Designing a minibinder against a nuclear transport factor 2 family protein

The target is a nuclear transport factor 2 family protein from Paraglaciecola: MNSNKIEHFVSVYQNLNKDNLALLKDIYHHDVVFIDPMHKVDGIKDLEQYFSHLYSNVQSITFNIDESIEIADKGFLYWTMIYCHPYLNGGKPINVTGHSRLTFKNGWVIFHQDYVDTNAMIFEYIPVIGRLIKHLKKRASK

The starting binder is: NGEEEALEKESRELIAAAYALSRRYAEIILFSDGADEEELRAIEEVQEKIKARVKEVYEELDEVRAQ

Predicted complex (target, then binder):
Amino acid sequence: MNSNKIEHFVSVYQNLNKDNLALLKDIYHHDVVFIDPMHKVDGIKDLEQYFSHLYSNVQSITFNIDESIEIADKGFLYWTMIYCHPYLNGGKPINVTGHSRLTFKNGWVIFHQDYVDTNAMIFEYIPVIGRLIKHLKKRASK
Amino acid sequence: NGEEEALEKESRELIAAAYALSRRYAEIILFSDGADEEELRAIEEVQEKIKARVKEVYEELDEVRAQ
Repeated sequence: MNSNKIEHFVSVYQNLNKDNLALLKDIYHHDVVFIDPMHKVDGIKDLEQYFSHLYSNVQSITFNIDESIEIADKGFLYWTMIYCHPYLNGGKPINVTGHSRLTFKNGWVIFHQDYVDTNAMIFEYIPVIGRLIKHLKKRASK
Repeated sequence: NGEEEALEKESRELIAAAYALSRRYAEIILFSDGADEEELRAIEEVQEKIKARVKEVYEELDEVRAQ
């Protein structure tokens, strides 16, 4: 009966927007720990605030879950994020892939860690310095 | 050589500063309650100087290493 925990998570997560973030309580445990390359967030209340800032600041954001795998109390997501922000990439869509490791407790996600290249996600698109960062990556790959 | 080593050290410090400012820029525009336009402009001004100096440092490194 709990083999569909990740399907429920994905169905809610992919449909999040700035107006329905109360739905985070439907998928996350009250004591959740959420980690991405920028922040560590403890507890559902702070997580709601974190998502509220992000979703309110972007012009658009979509997570497309390309693959999901559930094994016992663990979940693994492979996704593509597409978002727009007027100060990044000239407001044009930014497309980046990443993945997530989840731990479920009683059907709720109690641990969520995102893995994504922050250069590809954000820093390459910041005005002025973004082109420098891309150039430095090219020099390093030679 | 001491010249090459000093230039490499400067480039690492400049790149670290660029990433620190980029993180602050991202915090302002994505993860806070609103854009602080004055701070964003200040960051961009410093990043222009960093970009210009990094370009100079790498040109000097290329010259030193070609010897």

All structures here are computer models, and every effect on binding is predicted from them rather than measured.

Is binding to the target diminished in the Gln47Met variant? No, it is predicted to be undiminished. Gln47, on the binder's second helix, rests against the target's Val128 and Ile129. Methionine keeps those contacts and reaches Ile126 too, but the extra nonpolar contact brings no clear gain. The starting design remains the incumbent.

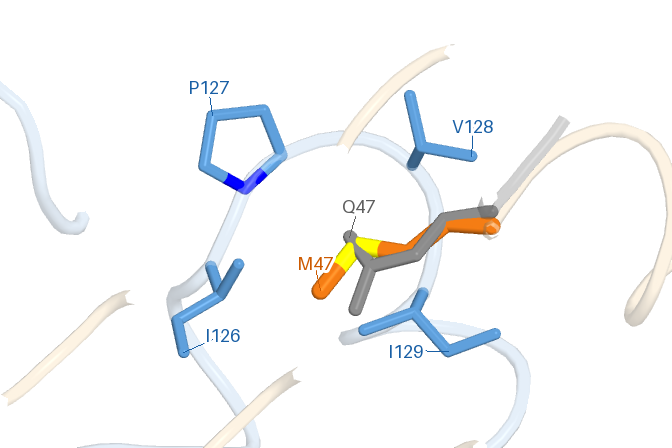
Gln47Met near the target's Ile126, Val128 and Ile129, with the old side chain gray, the new one orange and target residues blue. Each close-up shows one of several predicted models, with close polar atoms joined by dashes; some don't hold up in repeat predictions, and the text doesn't count them.

If the incumbent acquires Tyr19Thr + Ser22Tyr, which way would binding move? Sharply downward, the prediction says. On the binder's first helix, Tyr19 hydrogen-bonds to the target's Asn119 and lies against Phe123 and Ile133, whereas threonine holds no lasting contact. The new Tyr22 extends beyond serine's partner, Phe123, to the target's Ile129 and Ile133, but the binder's Ala18, Tyr25 and Gln47 lose contacts. A missing anchor, crowding or both could be responsible, and the pair is dropped.

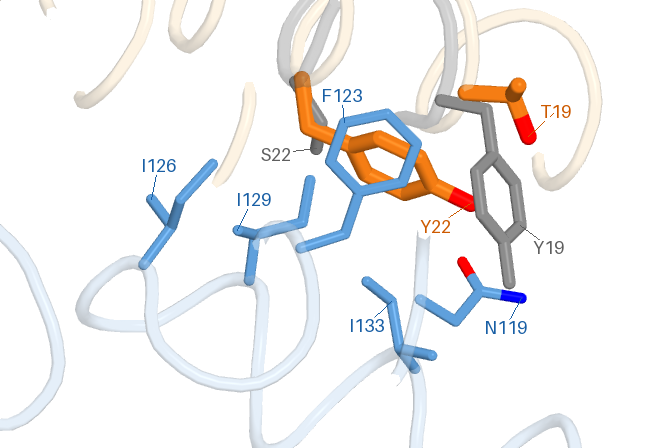
Tyr19Thr + Ser22Tyr near the target's Asn119, Phe123, Ile129 and Ile133.

Does the Tyr58Glu variant bind less well than the incumbent? No, about as well in the model. On the second helix, Tyr58 leans on the target's Leu136 and Arg139. Glutamate gives up Leu136, hydrogen-bonds to His135 and forms a salt bridge with Arg139, while the binder's Asp62 loses its own bridge to that arginine. The exchanges may cancel, and the incumbent stays.

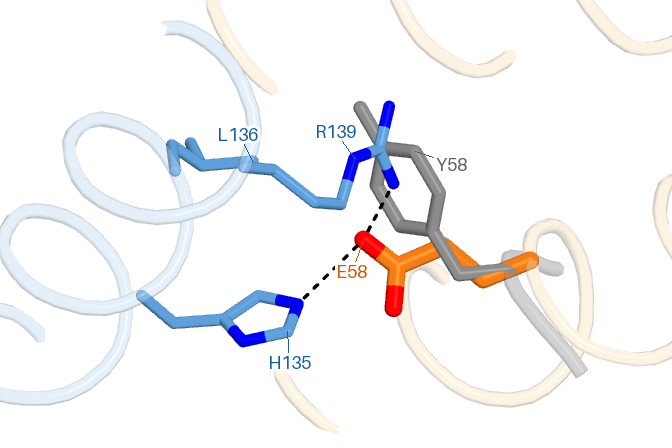
Tyr58Glu near the target's His135, Leu136 and Arg139.

Ser22Gly: keep or toss, binding-wise? Keep; predicted binding improves. Serine sits against the target's Phe123, while glycine only grazes Phe123, Ile126 and Ile129. Elsewhere, the binder's Arg23, Glu44 and Lys51 gain contact with the target's Phe123, Pro127 and Val128, respectively, though Ala26 lets go of Ile122. Removing a polar side chain from these greasy surroundings may let the helices settle more snugly. This variant becomes the incumbent.

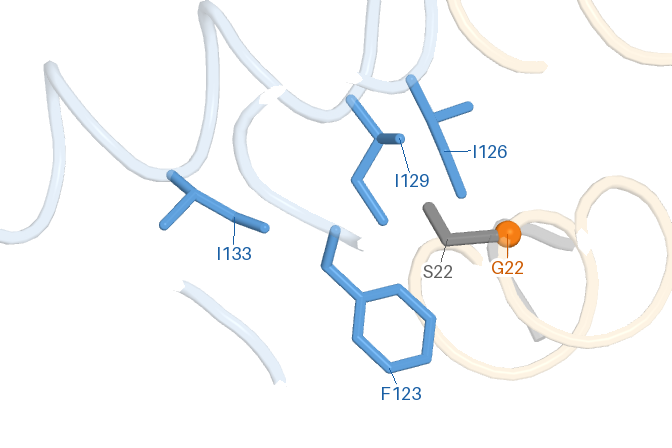
Ser22Gly near the target's Phe123, Ile126 and Ile129.

Does Gln47Arg diminish binding? Yes, greatly, according to the prediction. Arginine touches the target's Val128 and Ile129 just as glutamine does, but sets a charge against nonpolar side chains, which is probably costly. The binder's Ala18, Arg23 and Tyr25 also lose packing, while Ala26 and Val54 gain some. Gln47 stays.

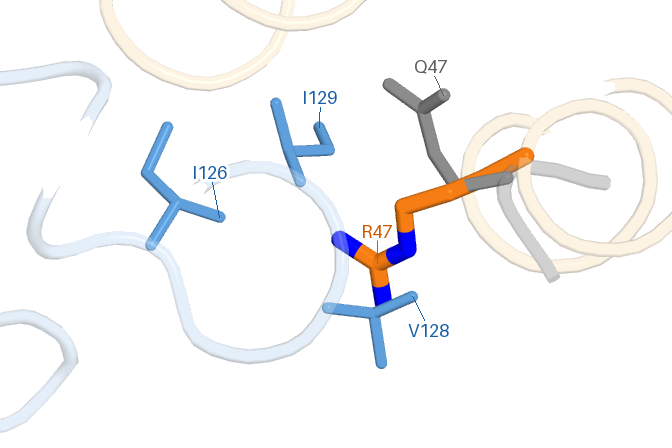
Gln47Arg near the target's Val128 and Ile129.

Suppose the incumbent acquires Arg23Lys + Glu44Asp: where would binding go? Probably nowhere; the prediction stays flat. On the first helix, lysine preserves arginine's packing on the target's Met38 and Phe123 but loses the hydrogen bond to the Met38 backbone. On the second, the shorter aspartate only brushes the target's Pro127, where glutamate rested. These conservative changes seem tolerated together, but are not adopted.

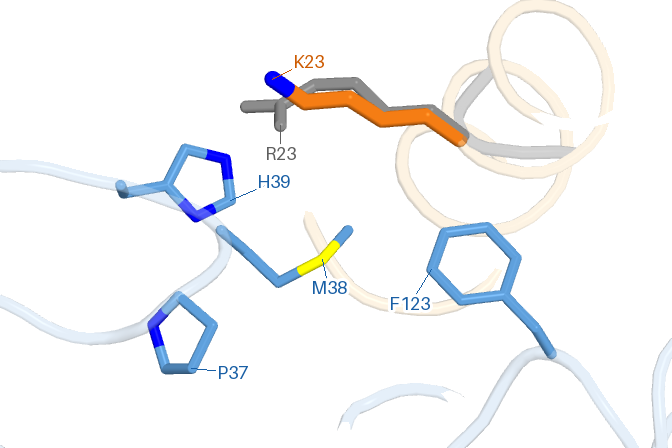
Arg23Lys near the target's Met38 and Phe123.

Does the Tyr19Leu variant bind less well than the incumbent? Yes, less well, as modelled. The incumbent's tyrosine hydrogen-bonds to the target's Asn119 and spans Phe123, Ile129 and Ile133. Leucine retains only Ile133, suggesting that being hydrophobic is not enough without the reach or the hydroxyl. Tyr19 stays.

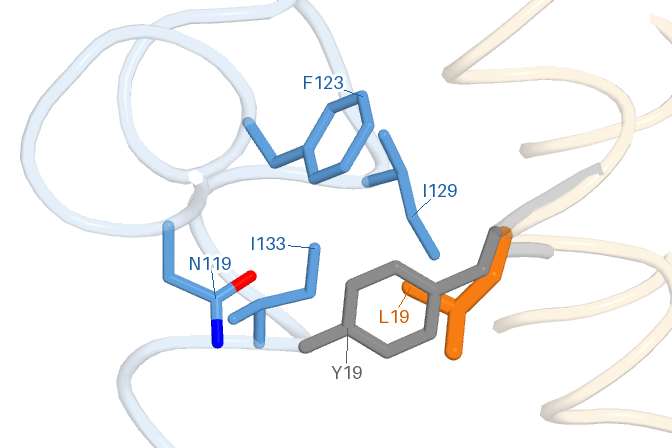
Tyr19Leu near the target's Asn119, Phe123, Ile129 and Ile133.

Glu27Arg + Lys51Met: keep or toss? Toss; computed binding worsens. On the first helix, Glu27 hydrogen-bonds to the target's His39. Arginine abandons it for the Met38 backbone, to which the binder's Arg23 no longer bonds. On the second helix, methionine keeps lysine's contacts with the target's Val128 and Leu132 and replaces a like-charge encounter with Arg131 by packing. That looks helpful, so the lost hydrogen bonds are the likelier cause, though neither substitution is tried alone.

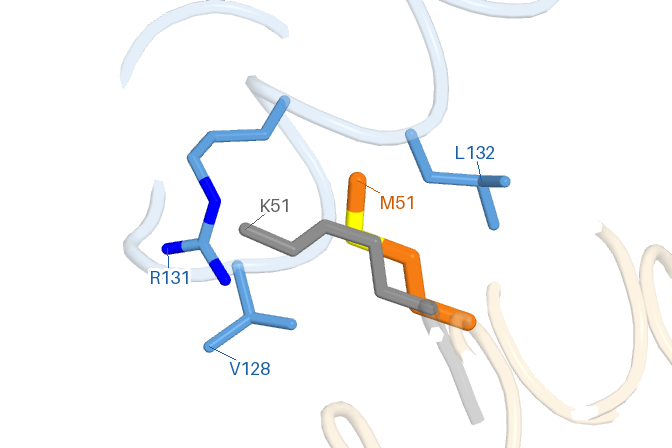
Lys51Met near the target's Val128, Arg131 and Leu132.

Is binding diminished in the Tyr19Phe variant? Yes, it is predicted to be. The ring still meets the target's Phe123, Ile129 and Ile133, but without the hydroxyl it loses its hydrogen bond and contact with Asn119. So small a change points to that polar link as valuable in itself, and the incumbent keeps its tyrosine.

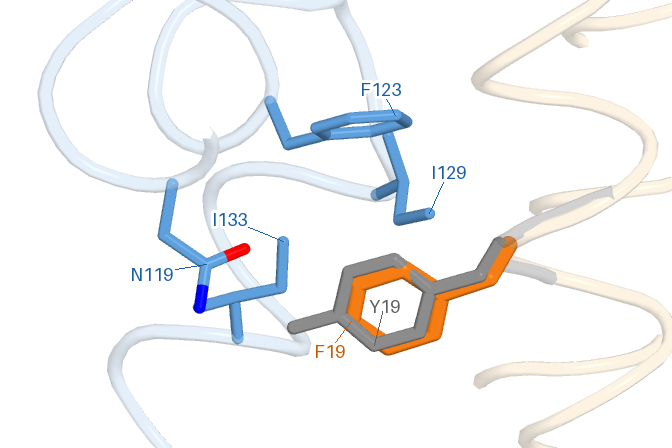
Tyr19Phe near the target's Asn119, Phe123, Ile129 and Ile133.

Which way would binding move if the incumbent acquired Tyr19Val? Far downward, by the model's reckoning. Valine scarcely reaches the target's Ile129 and makes none of tyrosine's other contacts. The binder's Arg23 also slips off the target's Phe123, and Lys51 off Leu132. This short side chain probably leaves a gap that loosens the surrounding interface, and it is rejected.

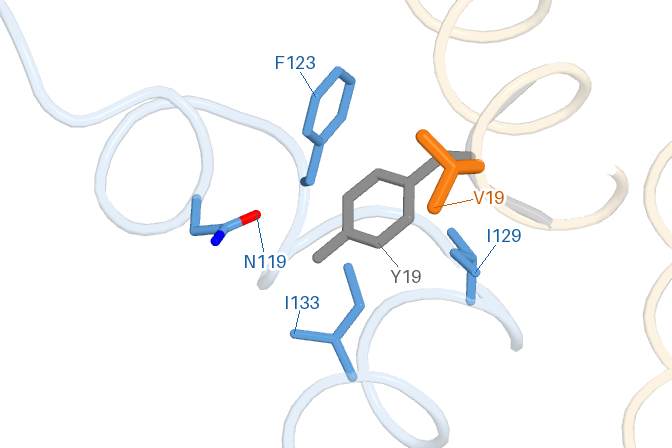
Tyr19Val near the target's Asn119, Phe123, Ile129 and Ile133.

Does the Gln47Leu variant bind less well than the incumbent? No, it is expected to bind just as well. Leucine lies against the target's Val128 and Ile129, as glutamine does. Although it matches their nonpolar character, it finds no new partner, and the incumbent is unchanged.

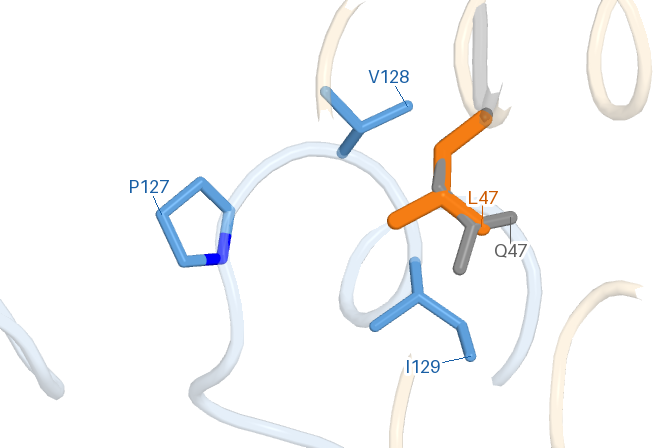
Gln47Leu near the target's Val128 and Ile129.

Gln47Met, now alongside Gly22: keep or toss? Either; predicted binding is essentially unaffected. Methionine again adds the target's Ile126 to glutamine's contacts, while the binder's Leu30 loses touch with the target's Leu54. Position 47 seems indifferent among the uncharged side chains tried, and glutamine stays.

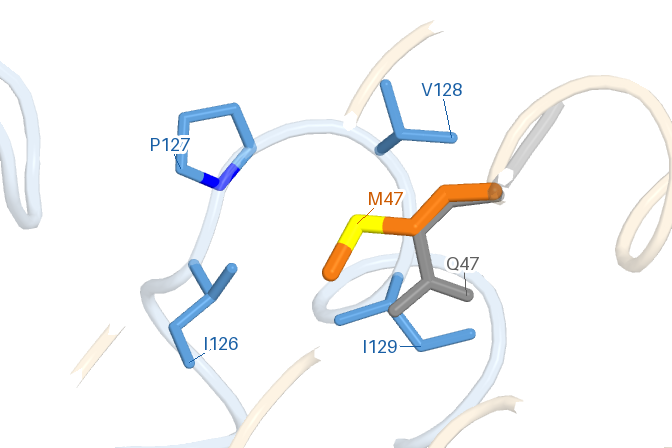
Gln47Met near the target's Ile126, Val128 and Ile129.

Is binding diminished by Arg23Ile + Glu48Leu? Yes, the model has it diminished. Isoleucine keeps the target's Phe123 but loses both the packing and the backbone hydrogen bond at Met38. On the second helix, leucine touches the target's Val128 just as glutamate does. Since the variant with Lys23 fares acceptably without that hydrogen bond, lost packing on Met38 or the missing charges may matter more here. The pair's effects cannot be separated, and both are discarded.

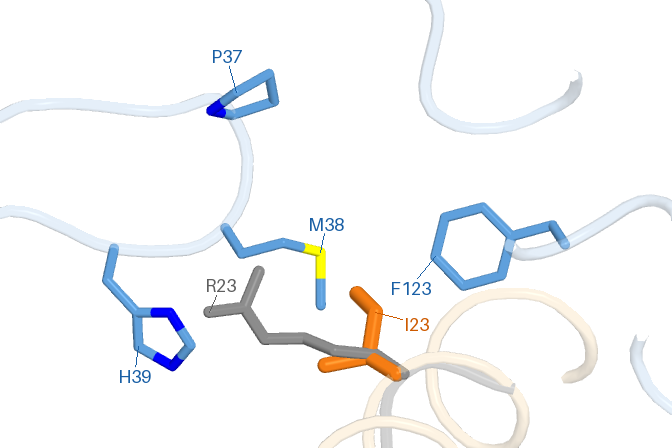
Arg23Ile near the target's Met38 and Phe123.

Were the incumbent to acquire Lys51Phe, where would binding head? Upward, the prediction indicates. Lysine touches the target's Val128 and Leu132 but holds its positive charge near Arg131. Phenylalanine keeps that packing and spreads onto Arg131 and His135. Relief from repulsion and a broad, flat contact surface plausibly outweigh the binder's Leu30 parting from the target's Leu54. This variant, carrying Gly22 and Phe51, becomes the incumbent.

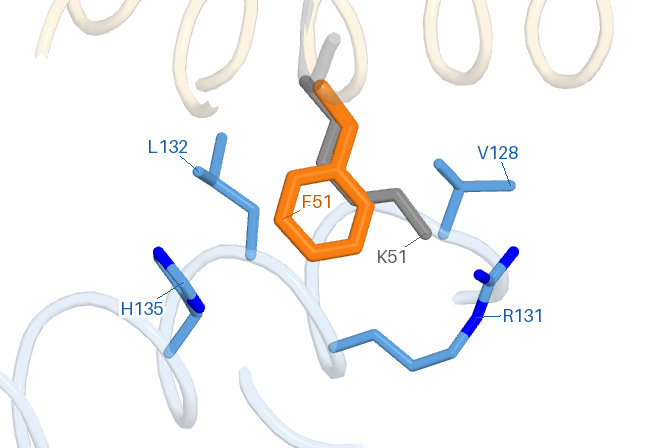
Lys51Phe near the target's Val128, Arg131, Leu132 and His135.

Does the Val54Arg variant bind less well than the incumbent? Yes, far less well in the model. Valine, a turn along the helix from Phe51, nestles against the target's Leu132. Arginine loses that contact and brings its charge close to the target's Arg139. The binder's Phe51 also leaves Val128 and Arg131, and Lys55 leaves His135, so bulk and repulsion may be prying this stretch away. Val54 stays.

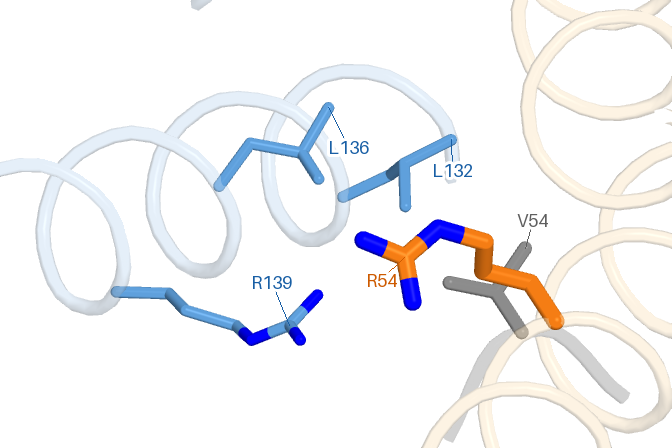
Val54Arg near the target's Leu132 and Arg139.

Phe31Tyr: keep or toss? Either, as computed binding hardly changes. In the loop between the binder's helices, both rings sit among the target's Met38, His39, Tyr50 and Leu54, and the backbone hydrogen bond to His53 persists. The added hydroxyl appears to fit without gaining a bond, so Phe31 remains.

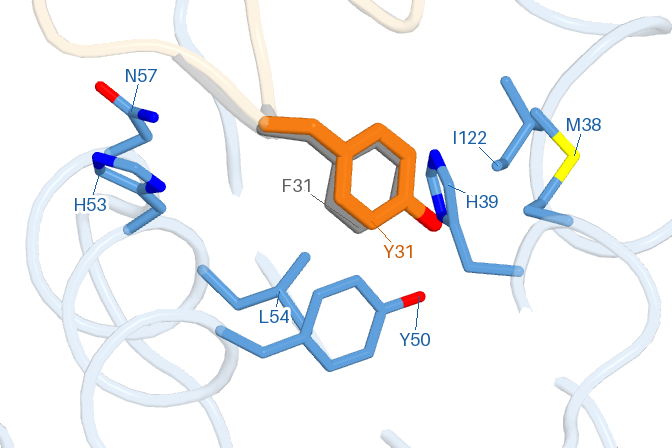
Phe31Tyr near the target's Met38, His39, Tyr50, His53 and Leu54.

Is binding diminished in the Ile29Val + Tyr58Glu variant? No; it is predicted to be enhanced. Late in the first helix, valine preserves isoleucine's backbone hydrogen bond to the target's His85 and its packing on His85, Tyr87 and Leu88. The neighboring binder residue Leu30 gains contact with the target's Leu54 and Leu88. Glu58 again trades Leu136 for a hydrogen bond to His135 and a salt bridge to Arg139, and this time the binder's Asp62 keeps its bridge. Tyr58Glu alone was neutral in the starting design, so the gain could come from valine, the changed background or the combination. Both substitutions are carried forward.

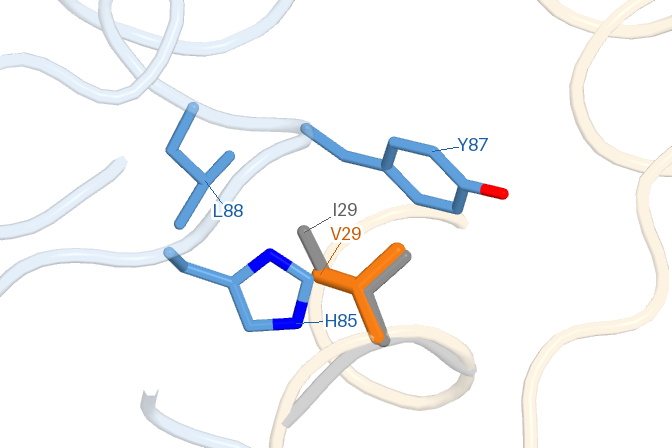
Ile29Val near the target's His85, Tyr87 and Leu88.

The best design overall carries Ser22Gly + Ile29Val + Lys51Phe + Tyr58Glu and is predicted to bind far better than the starting one, with a confidently modelled interface: NGEEEALEKESRELIAAAYALGRRYAEIVLFSDGADEEELRAIEEVQEKIFARVKEVEEELDEVRAQ

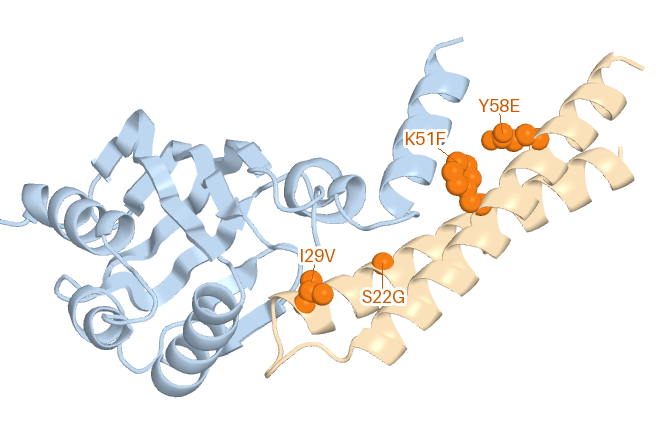
The final complex, with the target pale blue, the binder pale orange and the side chains that differ from the start as orange spheres.

What does this target want from a binder? The predictions favor tyrosine at binder position 19, its ring against the target's Phe123, Ile129 and Ile133 and its hydroxyl bonded to Asn119, with glycine nearby at 22. They support keeping a long side chain at 23 to reach the target's Met38, and Glu27 to bond with His39, although that evidence comes from paired substitutions. Around the binder's loop, the modelled interface uses aliphatic residues at 29 and 30 against the target's His85 and Leu88, and either phenylalanine or tyrosine at 31.

Along the second helix, the predictions favor an uncharged residue at 47, phenylalanine at 51 and a compact nonpolar valine at 54 against the target's Leu132. Glutamate at 58 suits the target's His135 and Arg139, though its own benefit is unproven. They disfavor shortening Tyr19 or removing its hydroxyl, placing arginine against the target's Val128 and Ile129, and bringing more positive charge close to its Arg131 or Arg139.